Designing a minibinder for a Lachnospiraceae helix-turn-helix protein

The target is a helix-turn-helix domain-containing protein from Lachnospiraceae.

Target sequence: MDTDTAYQLSDTFIQTAESLSNPDALNELMGRVAYTFAEKVKEARMPVSTDDIIQNAIRFIQQNICEHITVKDVAEHVGFSRSYFSSYFKKSPGFSVNAFIMRCKMEEAKQLLKYTDKSVSIISSYLCFSSQSHFQTAFKKAYGITPLQYRKDSAQQ

Starting binder: NRERLYFEIEEVIPFLQNVAREFKSPGGQSPAAFRIRKRALRRLIFALAKLLVEIIRFARDADR

Computed backbone of the complex, before any changes:
């Protein structure tokens, strides 16, 4: 992403804001602004790497974290067979593609728990877990506490 | 301080979401409050664009 694109995005949002007359629409725009700029900051923080295949895979995973995403999907995106890509990815960063996908989902879950009113059930569905129970188990495994406890602890700050 | 600011940017998502929550204050329904919030949002958008430009430039310098 270059600096001209950043200013074009800003101009688009400002023109949209100026055309609004509905308070609910203004609130929705604020949420979209916050989300879009946060995503662009994440993209800008990923410097060019000598291993473009790994960086492309990471970007694809992060951009599709709210989908049902498999190792096969990532491998196809970067042009490899599933088995070759699994070995390739694990050797370079030292952990599996599936472990990385789960890590990304868990980090997104923390953000949703801390900064939104979404229920644990909605967050689980949003991140495409097979069940709320599976989501709660994975979250507790990753962070040592339940999603509800994490939300409670974050709210007491 | 600038380098420290960029190293702490990983919290940008929580910061922006917190600002959005404060922006949705229940008292924002009058026409005057709507105009003030719209102006505040425009200023925020411009500030975010400038921040993003600085981050892009910093990331490119770090690749040297």
């Amino acid at each position: 992403m270059d600096t001209d694109t950043a200013y074009q995005l800003s101009d688009t949002f400002i023109q949209t804001a100026e055309s609004l007359s509905n308070p609910d629409a203004l609130n929705e725009l604020m949420g979209r602004v916050a989300y879009t700029f946060a995503e662009k900051v994440k993209e800008a923080r990923m410097p060019v790497s000598t291993d473009d295949i790994i960086q492309n895979a990471i970007r694809f995973i992060q951009q599709n974290i709210c989908e049902h995403i498999t190792v096969k999907d990532v491998a196809e995106h970067v042009g490899f067979s599933r088995s070759y890509f699994s070995s390739y990815f694990k050797k370079s960063p030292g952990f599996s593609v599936n472990a990385f996908i789960m890590r990304c989902k868990m980090e997104e879950a923390k953000q949703l728990l801390k900064y939104t009113d979404k229920s644990v059930s909605i967050i689980s569905s949003y991140l495409c877990f097979s069940s709320q129970s599976h989501f709660q188990t994975a979250f507790k495994k990753a962070y040592g506490i339940t999603p509800l406890q994490y939300r409670k602890d974050s709210a007491q700050q | 301080n600038r380098e420290r600011l960029y190293f702490e940017i990983e919290e940008v998502i929580p910061f922006l979401q917190n600002v959005a929550r404060e922006f949705k204050s229940p008292g924002g329904q009058s026409p005057a409050a709507f105009r003030i919030r719209k102006r505040a949002l425009r200023r925020l958008i411009f500030a975010l664009a400038k921040l993003l430009v600085e981050i892009i430039r910093f990331a490119r310098d770090a690749d040297r």

Nothing here is measured experimentally; structures and binding effects alike are computed predictions.

1. Problem: In the binder's second helix, Phe34 rests on target Leu20 through Pro23 and Leu26, Arg37 hydrogen-bonds to target Asn27, and Leu41 meets target Leu26, Leu29 and Met30. Predict how F34N, R37Q and L41Y affect complex formation. Solution: It is predicted to be strongly disfavoured. No reliable pose emerges, but making two hydrophobic contacts more polar is a plausible cause.

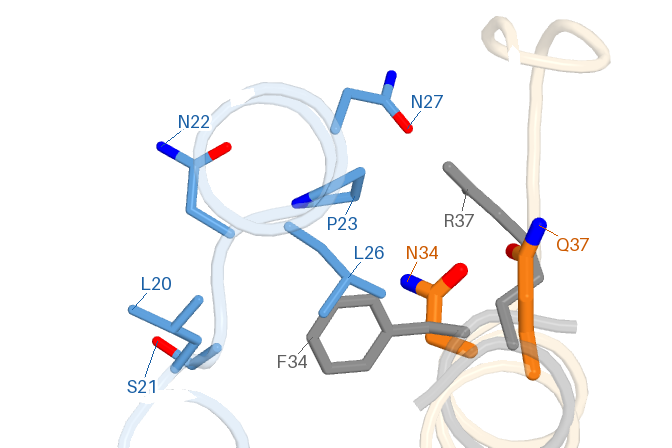
F34N and R37Q overlaid on the earlier pose near target Leu20, Pro23, Leu26 and Asn27, with old side chains gray, new ones orange and target residues blue. In every panel, a dashed line is a polar contact in that particular model; a bond that most other predictions lack is treated as absent in the text.

2. Problem: Binder Phe34 covers the target patch around Pro23, and binder Ile55 touches target Val41. What affinity change is expected from F34V and I55Y? Solution: A predicted decrease. The binder's placement is uncertain, though valine may be too small to cover the surface that the ring does.

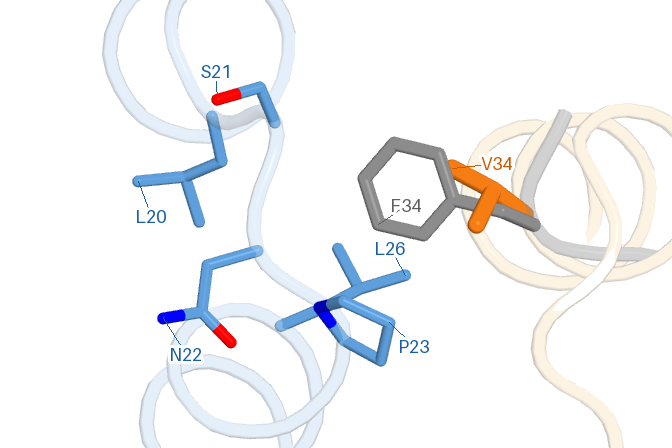
F34V overlaid on the earlier pose beside target Leu20 through Pro23 and Leu26.

3. Problem: Binder Pro14 has no steady contact, while Phe23 touches target Leu26 and Met30. Binder Lys38 hydrogen-bonds to the target backbone at Glu18 and Leu20, and Ile45 sits among target Ser10, Phe13, Ile14 and Val33. Would P14F, F23D, K38V and I45K strengthen the grip? Solution: No, the predicted grip is far weaker. The complex cannot be modelled confidently; charges on hydrophobic surfaces and lost backbone bonds are likely costs.

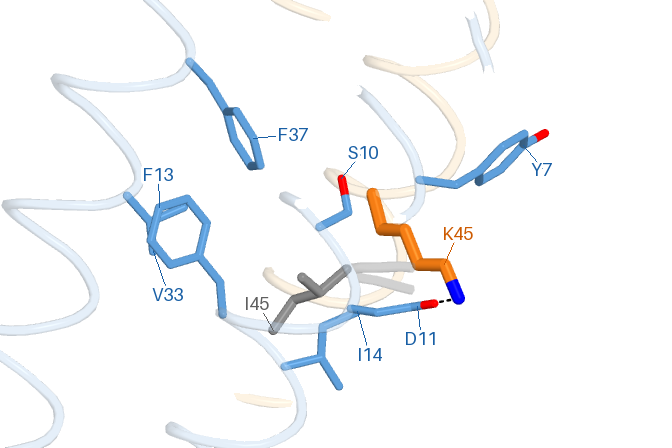
I45K among target Ser10, Phe13, Ile14, Val33 and Phe37.

4. Problem: Binder Val12 touches target Val41, Leu52 nestles among target Met1, Ala6, Phe37, Lys40 and Val41, and Val53 meets target Thr3 and Tyr7. Do V12I, L52K and V53N improve binding? Solution: No, a large regression is predicted. The new contacts are unresolved, but burying lysine in leucine's largely nonpolar site seems the likeliest problem.

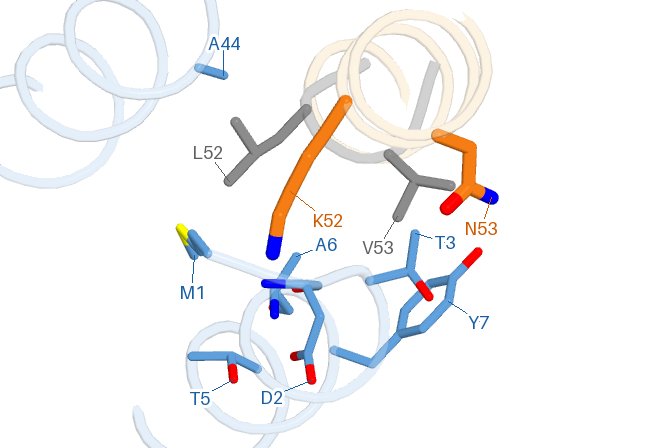
L52K and V53N overlaid on the earlier pose near target Met1, Thr3, Ala6 and Tyr7.

5. Problem: Binder Arg37 bonds to target Asn27, and binder Leu48 and Leu52 both lean on target Phe37. Does the R37S, L48E, L52V candidate bind more tightly than the running best? Solution: No, it is predicted to bind less tightly. With no dependable pose, one can only infer that a charge and a shorter side chain cover target Phe37 poorly.

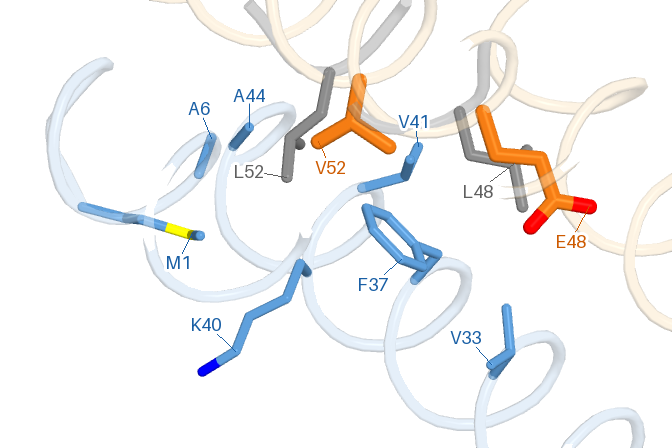
L52V and L48E overlaid on the earlier pose near target Val33, Phe37 and Val41.

6. Problem: Binder Leu44 lies against target Met30, and binder Ala59 grazes target Ala44. Give a verdict on L44K with A59V: tighter, looser or the same? Solution: About the same, by prediction, so the starting design stays. The binder shifts, Lys44 only skims target Met30, Val59 reaches target Phe95, and binder Ile56 leaves target Met1 and Thr3. Gains and losses may cancel.

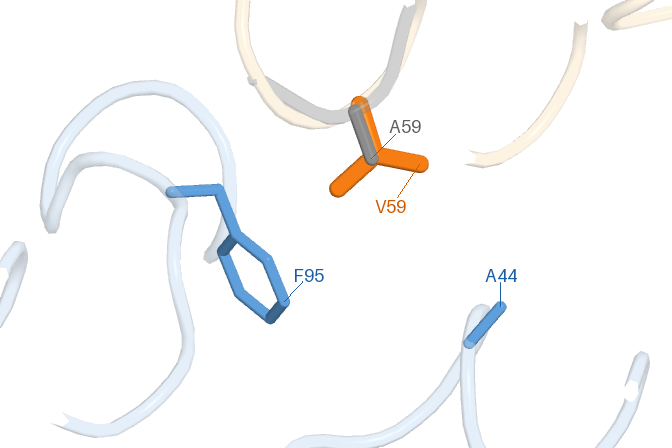
A59V near target Ala44 and Phe95, with the old binder overlaid on the new pose.

7. Problem: Late in the binder's second helix, Arg57 brushes target Thr3 and Ala59 brushes target Ala44. Predict the effect of R57I and A59L on complex formation. Solution: It is predicted to be favoured, and both replacements carry forward. Ile57 remains marginal, but Leu59 settles against target Ala44, Arg45 and Arg103, while binder Asp63 gains hydrogen bonds to target Ser96. Leucine probably fills space that alanine cannot reach, although it is not tested alone.

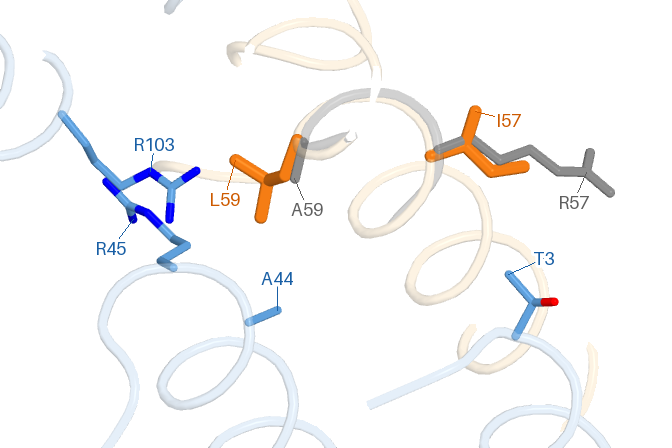
A59L and R57I with target Thr3, Ala44, Arg45 and Arg103.

8. Problem: Binder Tyr6 contacts target Tyr143, Ile145 and Tyr150. The binder's loop residue Gln29 joins Phe34 against target Pro23, and Arg60 skims the target's first three residues. What affinity change is expected from Y6R, Q29H, F34V and R60K? Solution: A large predicted decrease. No trustworthy pose results. Removing two aromatic contacts may be responsible, consistent with the earlier setback involving F34V.

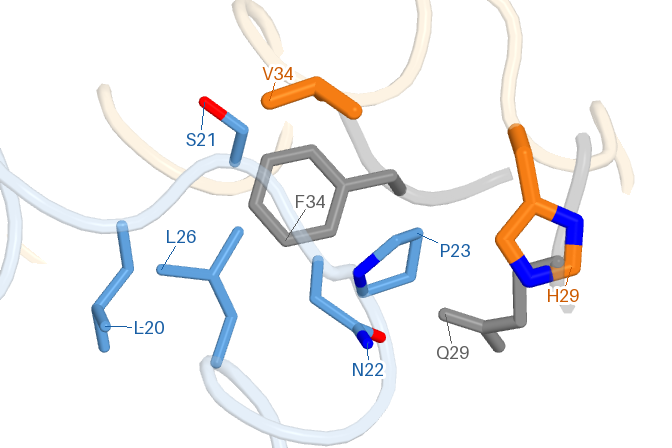
F34V and Q29H beside target Leu20 through Pro23 and Leu26.

9. Problem: In the binder's first helix, Phe7 has no steady partner, while Glu10 forms salt bridges with target Arg45 and Lys110. Would F7R and E10M strengthen the grip? Solution: No, they are predicted to weaken it greatly. The arrangement is uncertain, but methionine cannot pair with those positive charges, which may explain the loss.

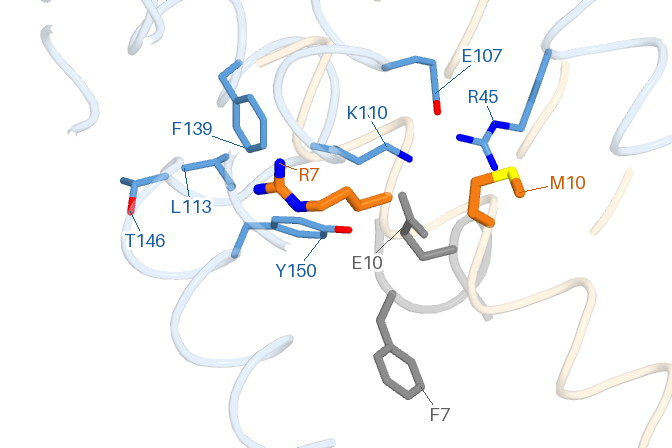
E10M and F7R overlaid on the earlier pose near target Arg45, Glu107, Lys110 and Tyr150.

10. Problem: Binder Phe7 and Ala47 lack steady contacts, Val19 touches target Met30, and Ile55 touches target Val41. Do F7R, V19F, A47E and I55Y improve binding? Solution: Yes, an improvement is predicted, and all four join the running best. Tyr55 keeps target Val41, adds Ala44 and hydrogen-bonds to Arg45, plausibly because it offers both a ring and a hydroxyl. Phe19 stays on target Met30, Arg7 grazes target Ile145 and Asp153, and Glu47 finds no partner. Since F7R is tolerated here, E10M looks the likelier culprit in candidate 9.

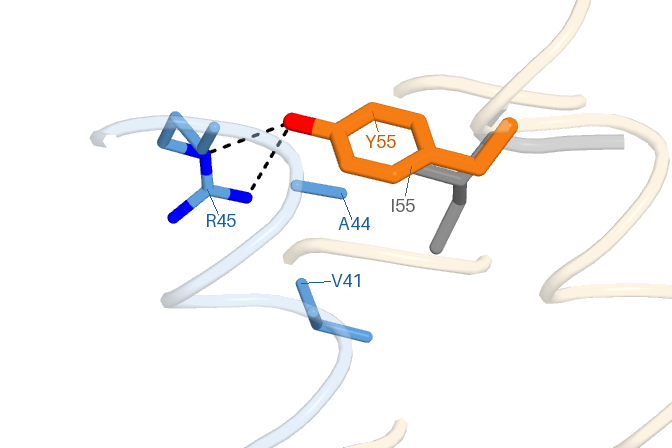
I55Y with target Val41, Ala44 and Arg45.

11. Problem: Binder Arg2, Glu3 and Ala20 touch target Lys141, Ile145 and Met30, respectively. Does the R2K, E3Q, A20R candidate bind more tightly than the running best? Solution: No, it is predicted to bind about as tightly, and is set aside. Lys2 only brushes target Tyr143, Gln3 keeps target Ile145, and Arg20 lies along target Met30 and Gly31. These positions seem to tolerate some polar substitution.

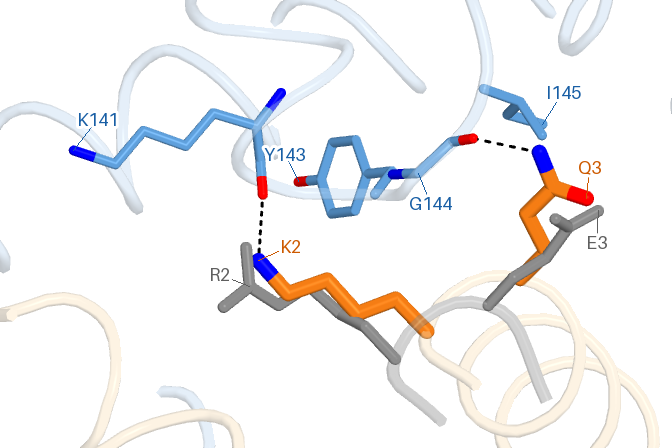
E3Q and R2K near target Lys141, Tyr143, Gly144 and Ile145.

12. Problem: At opposite ends of the binder, Glu3 touches target Ile145 and Asp63 hydrogen-bonds to target Ser96. Give a verdict on E3L with D63T: tighter, looser or the same? Solution: Looser, by prediction. Neither new residue holds a steady contact, and binder Tyr6 loses target Ile145. Both ends may be less securely anchored.

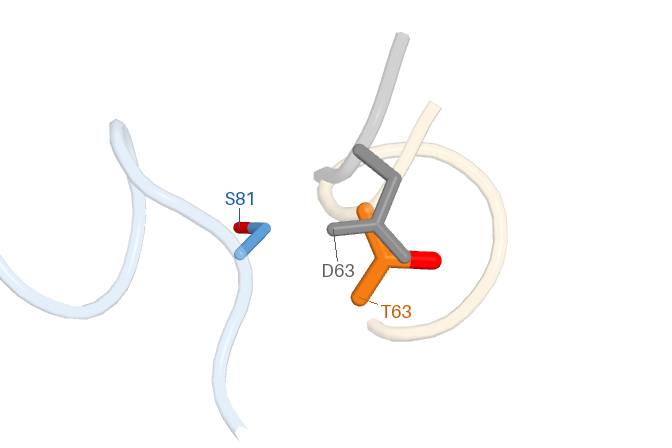
D63T with target Ser81, the old binder overlaid on the new pose.

13. Problem: Binder Arg2 touches target Lys141, Glu10 pairs with target Arg45 and Lys110, Leu41 meets target Leu26, Leu29 and Met30, and Asp63 bonds to target Ser96. Predict how R2L, E10S, L41V and D63N affect complex formation. Solution: It is predicted to be strongly disfavoured. No convincing pose appears; lost salt bridges and a shortened hydrophobic side chain could both contribute.

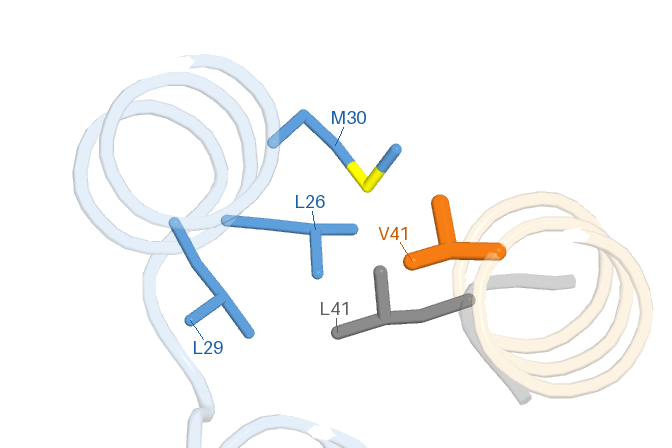
L41V beside target Leu26, Leu29 and Met30.

14. Problem: Binder Arg7 grazes target Ile145 and Asp153, Lys50 has no steady contact, and Tyr55 engages target Val41, Ala44 and Arg45. What affinity change is expected from R7Y, K50I and Y55E? Solution: A predicted decrease. Tyr7 touches target Ile145 and Ile50 stays unengaged. Glu55 forms salt bridges with target Arg45 and Arg103 but approaches target Glu107, while binder Glu10 loses target Lys110 and binder Tyr6 loses its packing. Repulsion and those losses may outweigh the new bridges.

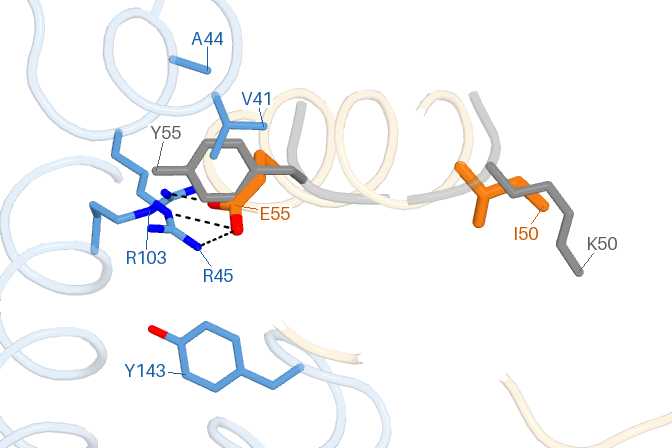
Y55E and K50I with target Val41, Ala44, Arg45 and Arg103.

15. Problem: Binder Tyr6 rests on target Tyr143 and Ile145, and binder Leu48 and Leu51 on target Phe37. Would Y6F, L48E and L51I strengthen the grip? Solution: No, the modelled grip is much weaker. Phe6 and Ile51 lose steady contact, while Glu48 remains against target Phe37. A carboxylate probably suits that nonpolar ring poorly, as candidate 5 also suggests.

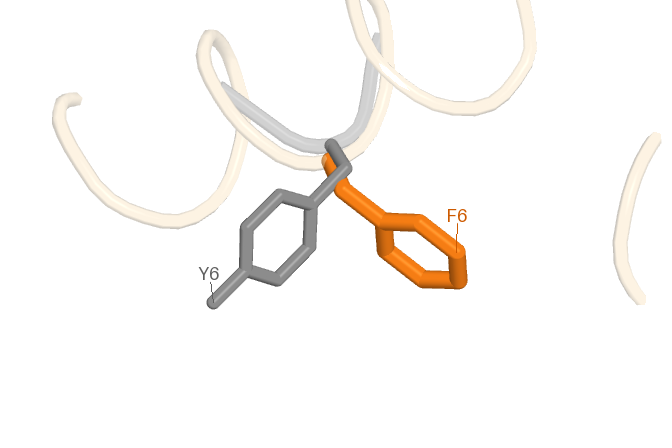
Y6F, with no target residue near enough to draw.

16. Problem: Binder Glu3 touches target Ile145, and binder Glu10 bridges target Arg45 and Lys110. Do E3R and E10K represent an improvement? Solution: No, a regression is predicted. The binder moves, neither new residue keeps a steady contact, and binder Tyr6 comes away too. Lys10 is probably repelled by the charges that attract glutamate.

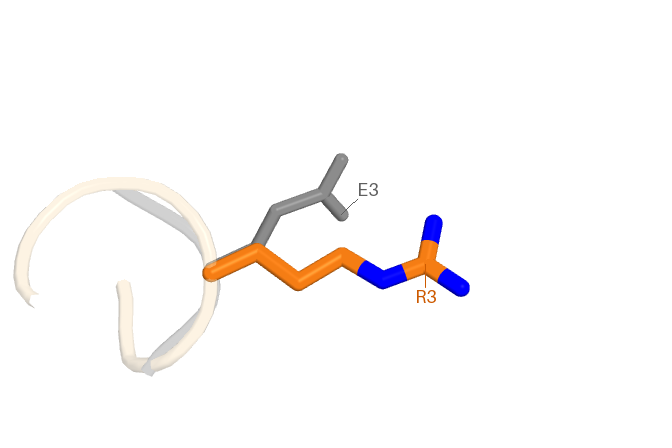
E3R, with no target residue within drawing range.

17. Problem: Binder Arg37 touches target Leu26 and bonds to Asn27, while binder Ala49 skims target Ala6 and Ser10. Does the R37T, A49T candidate bind more tightly than the running best? Solution: No, less tightly, as computed. Thr37 keeps target Leu26 but lacks the hydrogen bond. Thr49 contacts target Tyr7 and bonds to Ser10, yet binder Ile13, Ala20 and Phe23 lose contacts. The missing arginine or the added bulk at binder position 49 may disturb the fit.

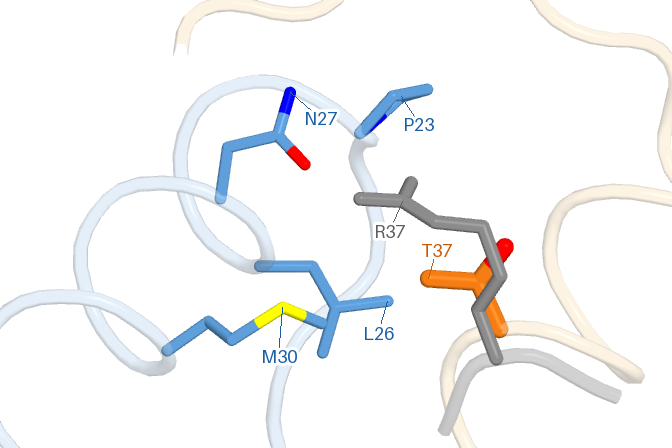
R37T near target Pro23, Leu26, Asn27 and Met30.

18. Problem: Binder Val12 touches target Phe37, Arg37 engages target Leu26 and Asn27, Lys38 bonds to the target backbone at Glu18 and Leu20, and Val53 meets target Thr3 and Tyr7. Give a verdict on V12I, R37Y, K38V and V53S: tighter, looser or the same? Solution: Far looser, by prediction. The pose is unreliable, but valine cannot supply lysine's hydrogen bonds, a possible cost shared with candidate 3.

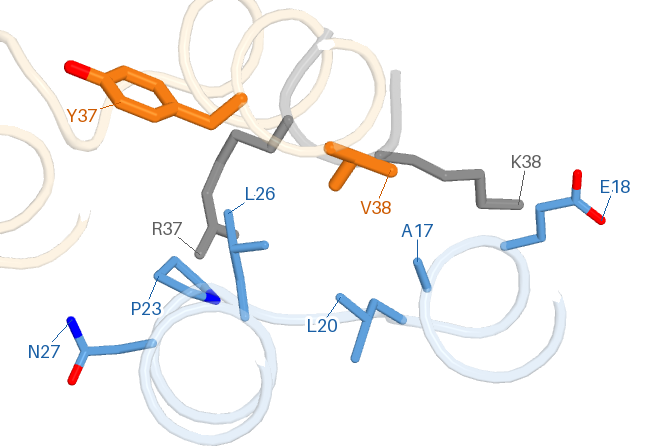
K38V and R37Y near target Glu18, Leu20, Leu26 and Asn27.

19. Problem: Binder Asn18 has no steady contact, Ala49 skims target Ala6 and Ser10, and Val53 meets target Thr3 and Tyr7. Predict the effect of N18Q, A49G and V53A on complex formation. Solution: It is predicted to be favoured, and all three replacements are kept. Gln18 stays unengaged, Gly49 makes only light contacts, and Ala53 retains target Thr3 and Tyr7. The backbone of binder Ile45 gains a hydrogen bond to target Ser10, so smaller side chains may let the helices sit closer.

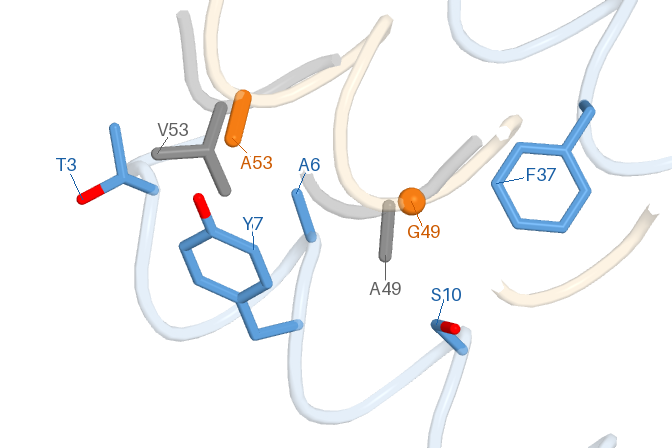
V53A and A49G with target Thr3, Ala6, Tyr7, Ser10 and Phe37.

The overall best is candidate 19, carrying F7R, N18Q, V19F, A47E, A49G, V53A, I55Y, R57I and A59L. It is predicted to bind far better than the starting design, with a confidently modelled interface.

Final binder: NRERLYREIEEVIPFLQQFAREFKSPGGQSPAAFRIRKRALRRLIFELGKLLAEYIIFLRDADR

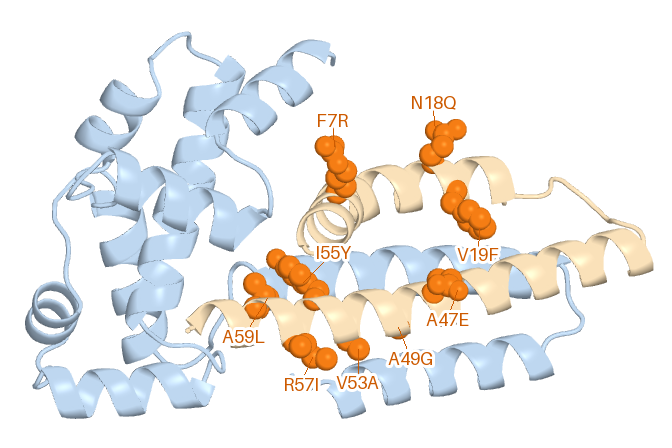
The final complex, with the target pale blue, the binder pale orange and the changed side chains as orange spheres.

The predictions favour a hydrophobic face along the binder's second helix: Phe34 by target Pro23, Leu41 on target Leu26 and Met30, Ile45 by target Phe13 and Ile14, and Leu48 and Leu52 on target Phe37. From the first helix, binder Phe19 and Phe23 also cover target Met30, and Tyr6 meets target Tyr143.

Around that face, they favour matched polar groups: binder Glu10 with target Arg45 and Lys110, Arg37 with target Asn27, Lys38 with the target backbone, and Asp63 with target Ser96. Predicted gains come with larger side chains at binder positions 55 and 59, tyrosine and leucine, and with glycine and alanine at 49 and 53, though no replacement is tested alone.

The predictions argue against putting charges at binder positions 45, 48 and 52, shrinking binder Phe34 or Leu41, and giving up binder Glu10 or Lys38. A new salt bridge or hydrogen bond need not help if established packing is lost alongside it.